Client: The target is a putative bacterial pterin-4-alpha-carbinolamine dehydratase.

Target sequence: MSTTAEQLSQKKCAPCEGGVPPLSAQEARDLVAQVEGWVISDDGKRIRREWTAKHFKAAMEFLNRVAELAEEDGHHPDLHLSGYRHVTIELTTHAIGGLSENDFILAAKINRLPIAIRG

Starting minibinder: MKIEARVVKDRGEYWAFLKLTREKMSEKKFREVVSRVRLELVLYAEKAGAQANFPGVNENSLAAFVGPFKKEKDAEKAAKEIKKIAERLAAQ

Predicted starting complex, target first:
Amino acid sequence: MSTTAEQLSQKKCAPCEGGVPPLSAQEARDLVAQVEGWVISDDGKRIRREWTAKHFKAAMEFLNRVAELAEEDGHHPDLHLSGYRHVTIELTTHAIGGLSENDFILAAKINRLPIAIRG
Amino acid sequence: MKIEARVVKDRGEYWAFLKLTREKMSEKKFREVVSRVRLELVLYAEKAGAQANFPGVNENSLAAFVGPFKKEKDAEKAAKEIKKIAERLAAQ
């Protein structure tokens, strides 16, 4: 009964407030396998993916697309831009102190966004 | 097993929320109930023109949402129906 990347990307993030337990380690492992390029942190509470954009403007355009997604779904990742074109995105659900399905929904949607990378 | 259902308002829309808490049920039985509840909520949501989300699940609990709905009454109906589904499946 595993959820696929396609199924995740079709969902809207649900409210995730008090009373929602964090995903188990096994559930998080099953979900991260569905979102290419994302890895679970050592403490199991975050997922992260890195990109190297073609140049600064490409990185900024990508990050702005991510920001629009985040506003639409009401779930906001940590965004990092360093070395003018190195992008890191991290996801966690602060209200529950760990990972929720929403983290993987947004990861799947982010994976579908265009980014210009070095050829 | 404890079964809770209610309506949650979020960003101008409404969601039916369901929470299952295992309590004294065995982990094996709880996993079986959860698996069936997840499937039935997806089917219910599809018929209702909504989606089913499972933001949290572990060996002791399941949190589920069905929505979003524009009208609170629709979420209230969904909350009552998904609670009945969970009660029926837990009794099997």
């Amino acid at each position: 009964m595993s959820t696929t990347a396609e199924q995740l990307s079709q969902k809207k993030c649900a409210p995730c407030e008090g009373g929602v337990p964090p995903l188990s380690a096994q559930e998080a492992r099953d979900l991260v396998a569905q979102v290419e390029g994302w890895v679970i942190s050592d403490d199991g509470k975050r997922i992260r993916r890195e990109w190297t954009a073609k140049h600064f403007k490409a990185a900024m355009e990508f990050l702005n697309r991510v920001a629009e997604l985040a506003e639409e779904d009401g779930h906001h990742p940590d965004l990092h831009l360093s070395g003018y074109r190195h992008v890191t995105i991290e996801l966690t659900t602060h209200a529950i102190g760990g990972l929720s399905e929403n983290d993987f929904i947004l990861a799947a949607k982010i994976n579908r966004l265009p980014i210009a990378i070095r050829g | 097993m404890k079964i809770e259902a209610r309506v949650v308002k979020d960003r101008g829309e409404y969601w039916a929320f369901l929470k299952l808490t295992r309590e004294k049920m065995s982990e094996k039985k709880f996993r079986e109930v959860v698996s069936r509840v997840r499937l039935e909520l997806v089917l219910y949501a599809e018929k209702a023109g909504a989606q089913a989300n499972f933001p949290g699940v572990n060996e002791n609990s399941l949190a589920a949402f069905v929505g979003p709905f524009k009208k609170e009454k629709d979420a209230e109906k969904a909350a009552k129906e998904i609670k009945k589904i969970a009660e029926r499946l837990a009794a099997q």

Consultant: Every structure and outcome here is computed rather than measured, with each effect resting on how a prediction model scores the interface.

Client: What does E72K/K77R do to the starting binder?

Consultant: It ranks about the same, so the start remains the running best. Both positions lie in binder helix 2, without steady target contact before or after, which probably explains why even a charge reversal matters so little.

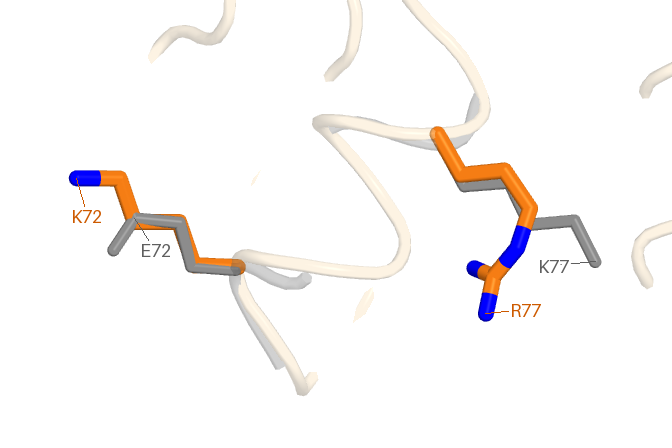
E72K/K77R, with old side chains gray and new ones orange; target residues, blue in close-ups, are too distant to appear. Here and below, any dashes link polar atoms that lie close in one sampled model; a bond that most other predictions lack is treated as absent in the text.

Client: And G56M/F65Y?

Consultant: Computed binding goes down sharply. Binder Gly56, in strand 4, grazes target Val20, Pro21 and Leu23, while binder Phe65, in strand 5, rests on target Ala14 and Pro15. The mutant cannot be placed reliably. Methionine may crowd a spot suited to glycine, but tyrosine's added hydroxyl could also contribute.

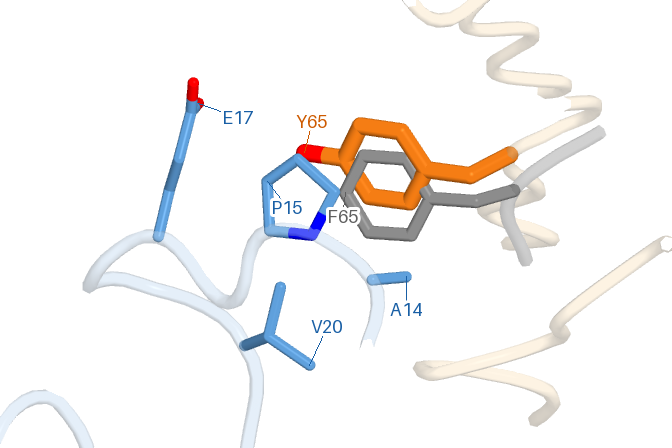
F65Y beside target Ala14, Pro15, Glu17 and Val20.

Client: How does Q51Y/N58W fare?

Consultant: It is far inferior by the score. Binder Gln51, in strand 3, lies against target Lys11 and Lys12 and hydrogen-bonds to the latter's backbone. Binder Asn58, in strand 4, skims target Pro21, Pro22 and Ser24. Rings may fit poorly in place of these amides, though the mutant has no trustworthy pose to inspect.

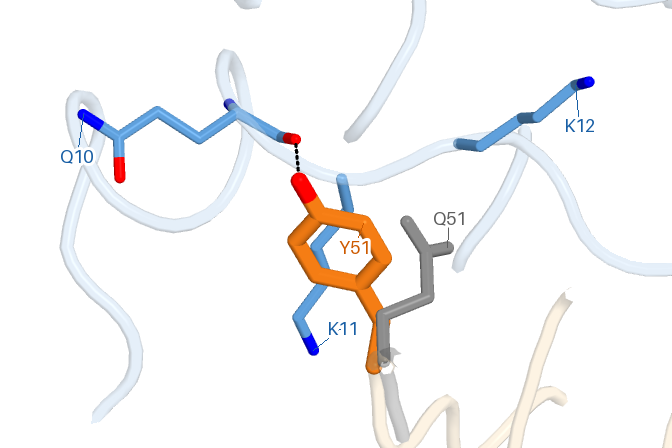
Q51Y beside target Gln10, Lys11 and Lys12.

Client: What about Q51W/F65W?

Consultant: This mutant ranks far worse. Binder Trp65 keeps phenylalanine's contacts with target Ala14 and Pro15. Binder Trp51 leans on target Gln10 and Lys11, giving up both packing and the hydrogen bond at Lys12. That loss is a plausible cause, although neither edit is isolated.

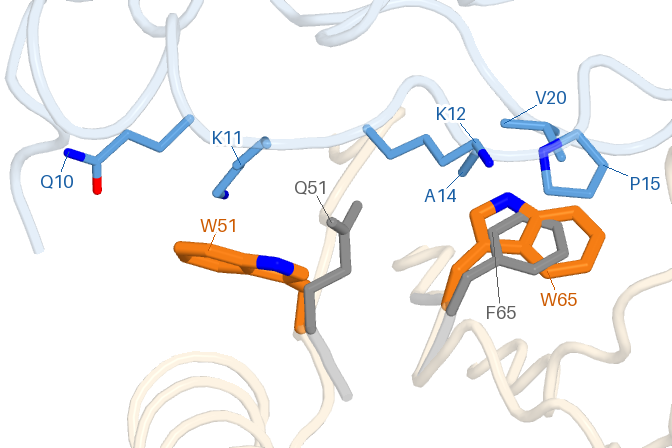
Q51W/F65W with target Gln10, Lys11, Lys12, Ala14 and Pro15.

Client: What happens with W15M/V57T?

Consultant: It underperforms in silico. In strand 2, binder Trp15 covers target Ala14 and Pro15, whereas methionine reaches only the proline. In strand 4, binder Thr57 keeps valine's backbone hydrogen bond with target Ser24 but loses its packing against target Glu27. Contacts also come and go elsewhere; reduced nonpolar coverage may explain the decline.

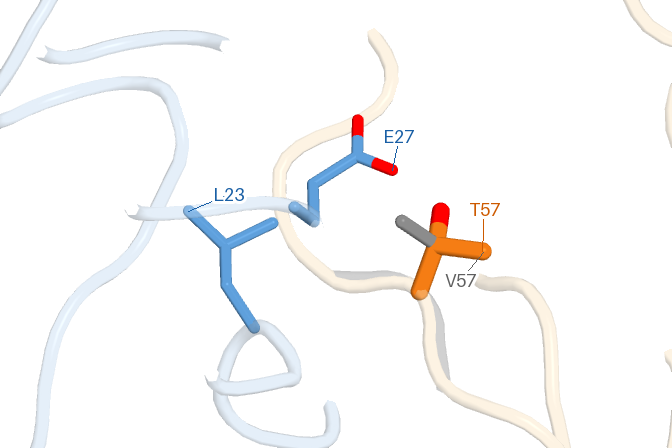
V57T beside target Leu23 and Glu27.

Client: And Q51Y/G56Y?

Consultant: By the model, it is much less likely to bind. It replaces the glutamine bonded to target Lys12 and puts a ring where glycine brushes target Val20, Pro21 and Leu23. No dependable pose emerges, so a lost bond and crowding are only possibilities.

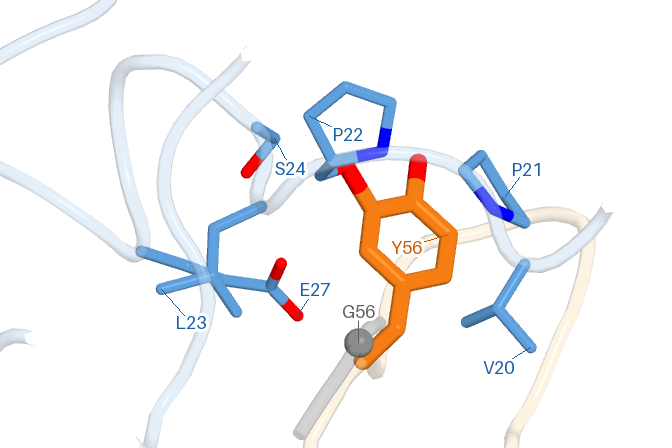
G56Y beside target Val20 through Ser24 and Glu27.

Client: How does F17S/N58W compare?

Consultant: It ranks far worse. In binder strand 2, Ser17 loses phenylalanine's faint contact with target Val20. Binder Trp58 settles on target Pro21, which asparagine only skims. Meanwhile, binder Pro55 leaves target Val20, and binder Val57 loses its backbone bond with target Ser24, suggesting that the bulky ring displaces its neighbors.

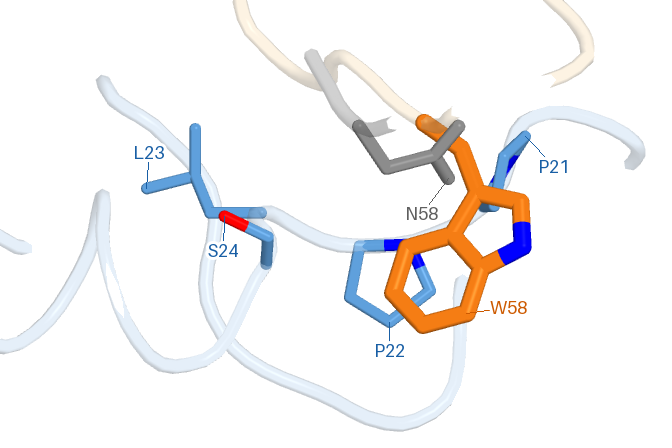
N58W beside target Pro21 through Ser24.

Client: What does E46A/S61A give?

Consultant: It outperforms the start in silico and becomes the running best. Binder position 46, in helix 1, has no steady target contact either way. In strand 5, binder Ala61 packs against target Pro21, which serine hardly reaches. A methyl group plausibly suits that nonpolar ring better than a hydroxyl, although the edits share the credit. Binder Arg6 also gains a salt bridge to target Glu17.

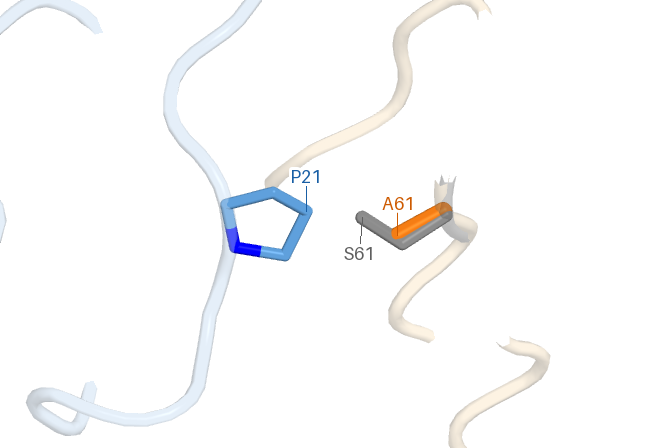
S61A beside target Pro21.

Client: On that background, what about D10L/G56S?

Consultant: Computed binding falls steeply. Binder Leu10, in strand 1, touches target Pro15 as aspartate does. Binder Ser56 goes beyond glycine's light touch, packing against target Pro21 and hydrogen-bonding to its backbone. Among other shifts, however, binder Pro55 loses target Val20. Even a small side chain at 56 may disturb the local fit.

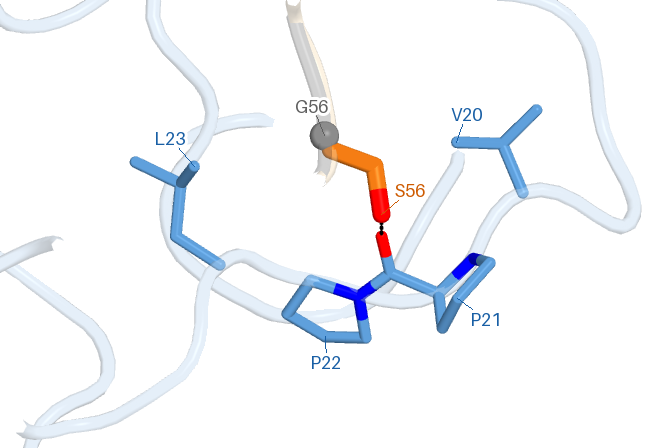
G56S beside target Val20 through Leu23.

Client: And D10S/F65V?

Consultant: It is about level by the score and is not kept. Binder Ser10 still touches target Pro15. Binder Phe65 contacts target Ala14, Pro15 and Val20 in the running best, while valine retains only Ala14. The ring therefore seems dispensable, at least in this pairing.

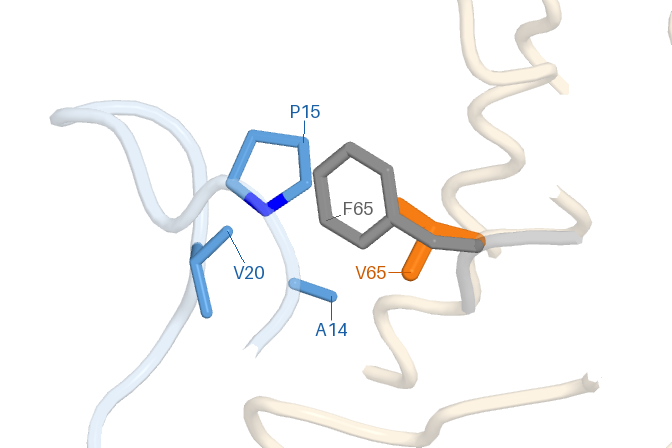
F65V beside target Ala14, Pro15 and Val20.

Client: How does R11T/F54Y do?

Consultant: It underperforms by a wide margin in silico. Both positions are in binder loops. Binder Arg11 hydrogen-bonds to the backbones of target Glu72 and Asp73 and lies against target Gly74; the shorter threonine makes no lasting contact. Binder Tyr54 preserves phenylalanine's backbone bond to target Glu101, so losing arginine's reach is the likelier cause.

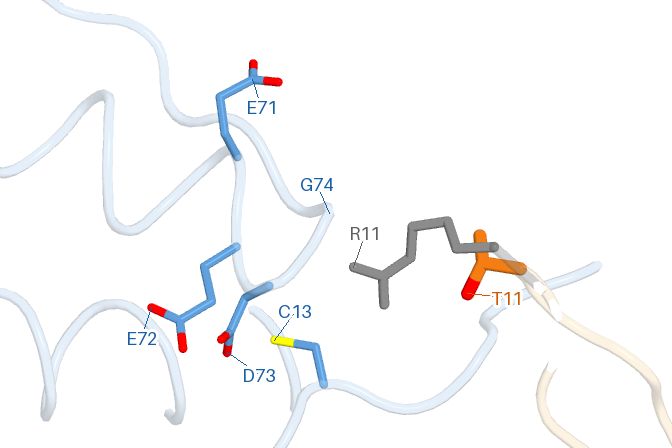
R11T beside target Cys13 and Glu71 through Gly74.

Client: What about A52W/F54N?

Consultant: It is inferior by the score. Binder Trp52, in strand 3, retains alanine's backbone bond to target Lys11. Binder Asn54 keeps the backbone bond to target Glu101 and adds packing and another hydrogen bond there. Yet binder Pro55 loses target Val20 and Glu101, and binder Asn53 loses its bond to target Lys12. The new contacts apparently fail to compensate.

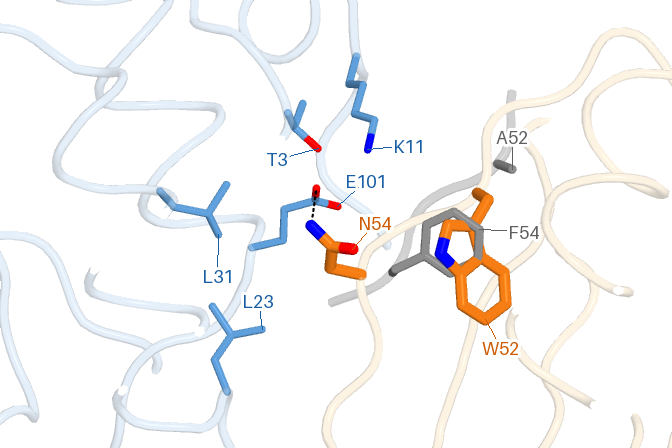
A52W/F54N with target Thr3, Lys11, Leu23, Leu31 and Glu101.

Client: And A16G/K28E?

Consultant: Computed binding goes up, making this the running best. Neither binder position 16, in strand 2, nor 28, in helix 1, steadily touches the target before or after. Binder Arg6 loses its salt bridge to target Glu17, and binder Arg11 its packing against target Gly74. The contacts do not explain this gain.

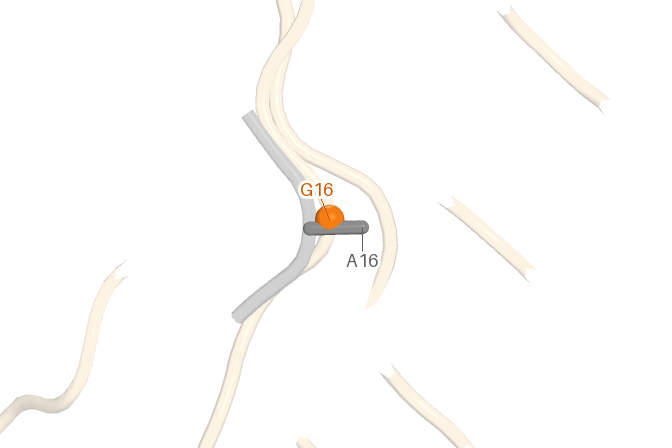
A16G, with no target residue near enough to draw.

Client: From there, what does F17W/N58E do?

Consultant: The mutant is far less likely to bind, by the model. Binder Trp17 gains only a glancing contact with target Val20. In the running best, binder Asn58 hydrogen-bonds to the backbone of target Pro22 and rests on target Ser24; glutamate trades both for packing against target Pro21. Its carboxylate cannot donate that hydrogen bond, which may contribute.

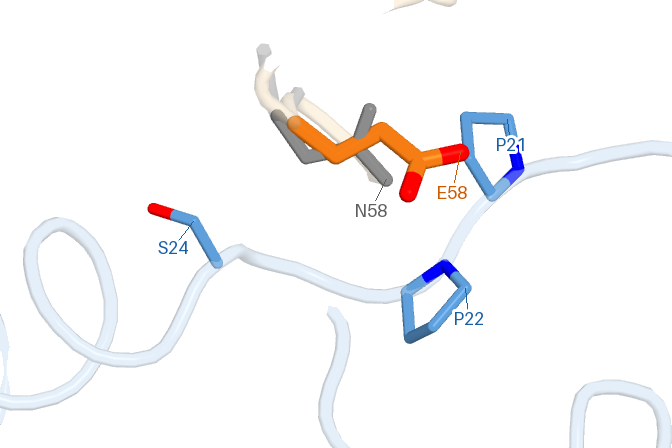
N58E beside target Pro21, Pro22 and Ser24.

Client: How about Y14W/P68L?

Consultant: It is superior by the score and is carried forward. Binder position 14, in strand 2, has no steady target contact with either ring. In a loop, binder Leu68 packs against target Lys12, which proline only grazes. Leucine may suit lysine's hydrocarbon stem, though its effect is not isolated. The gain comes despite binder Glu13 losing its salt bridge to that lysine and binder Leu39 leaving target Met1.

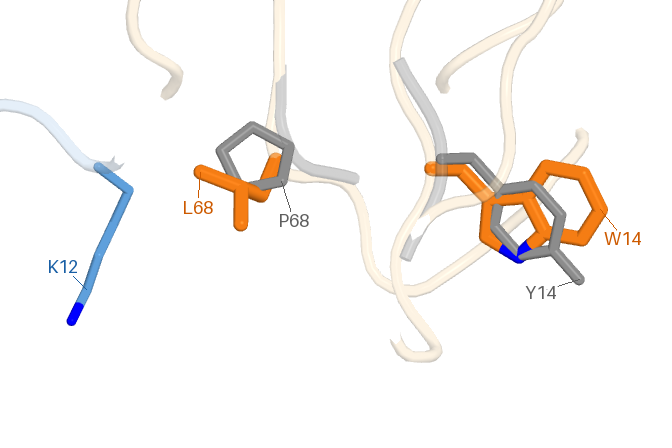
Y14W/P68L with target Lys12.

Client: And D10I/A61W?

Consultant: It ranks far worse. Binder Ile10 still touches target Pro15, and binder Trp61 still touches target Pro21. However, binder Arg11 loses its hydrogen bond to target Glu72, as does binder Asn58 to target Pro22. Tryptophan may be too large here, or branched isoleucine may shift the adjacent arginine.

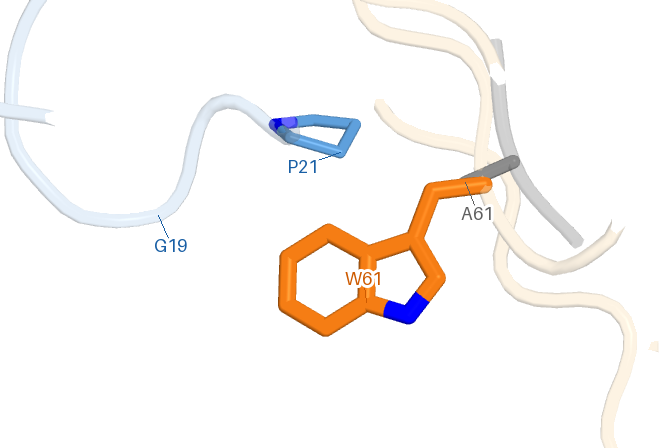
A61W beside target Gly19 and Pro21.

Client: Which design is best overall?

Consultant: The one carrying A16G/K28E, E46A/S61A and Y14W/P68L. It ranks far better than the start, and its interface is predicted with confidence.

Final sequence: MKIEARVVKDRGEWWGFLKLTREKMSEEKFREVVSRVRLELVLYAAKAGAQANFPGVNENALAAFVGLFKKEKDAEKAAKEIKKIAERLAAQ

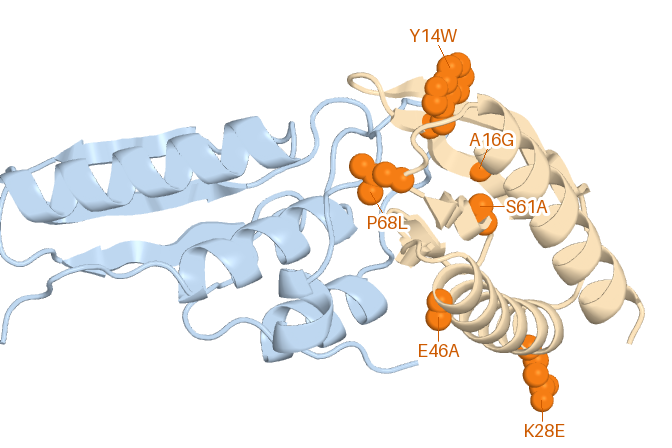
The final complex, with the target pale blue, the binder pale orange and side chains that differ from the start as orange spheres.

Client: So what does this target want from a binder?

Consultant: The predictions favor hydrogen bonds to its backbone, combined with snug packing on its loop residues. Binder Arg11 offers a long donor to target Glu72 and Asp73. Amides appear to suit binder positions 51 and 53, at target Lys12, and 58, at target Pro22. The binder's own backbone at 52, 54, 55 and 57 bonds to target Lys11, Glu101 and Ser24, while binder Arg38 pairs with target Glu27.

For packing, they favor binder Trp15 over target Ala14 and Pro15, binder Pro55 on target Val20, a small alanine at binder 61 against target Pro21, and leucine at binder 68 against target Lys12. Serine at binder 10 and valine at 65 are tolerated together.

Within the binder, they argue for keeping Gly56 and against large rings at 51, 58 or 61, glutamate at 58, or shortening Arg11. Because the edits come in pairs, each preference is an inference. Across these mutants, an added contact seldom raises computed binding when existing backbone hydrogen bonds are lost along the way.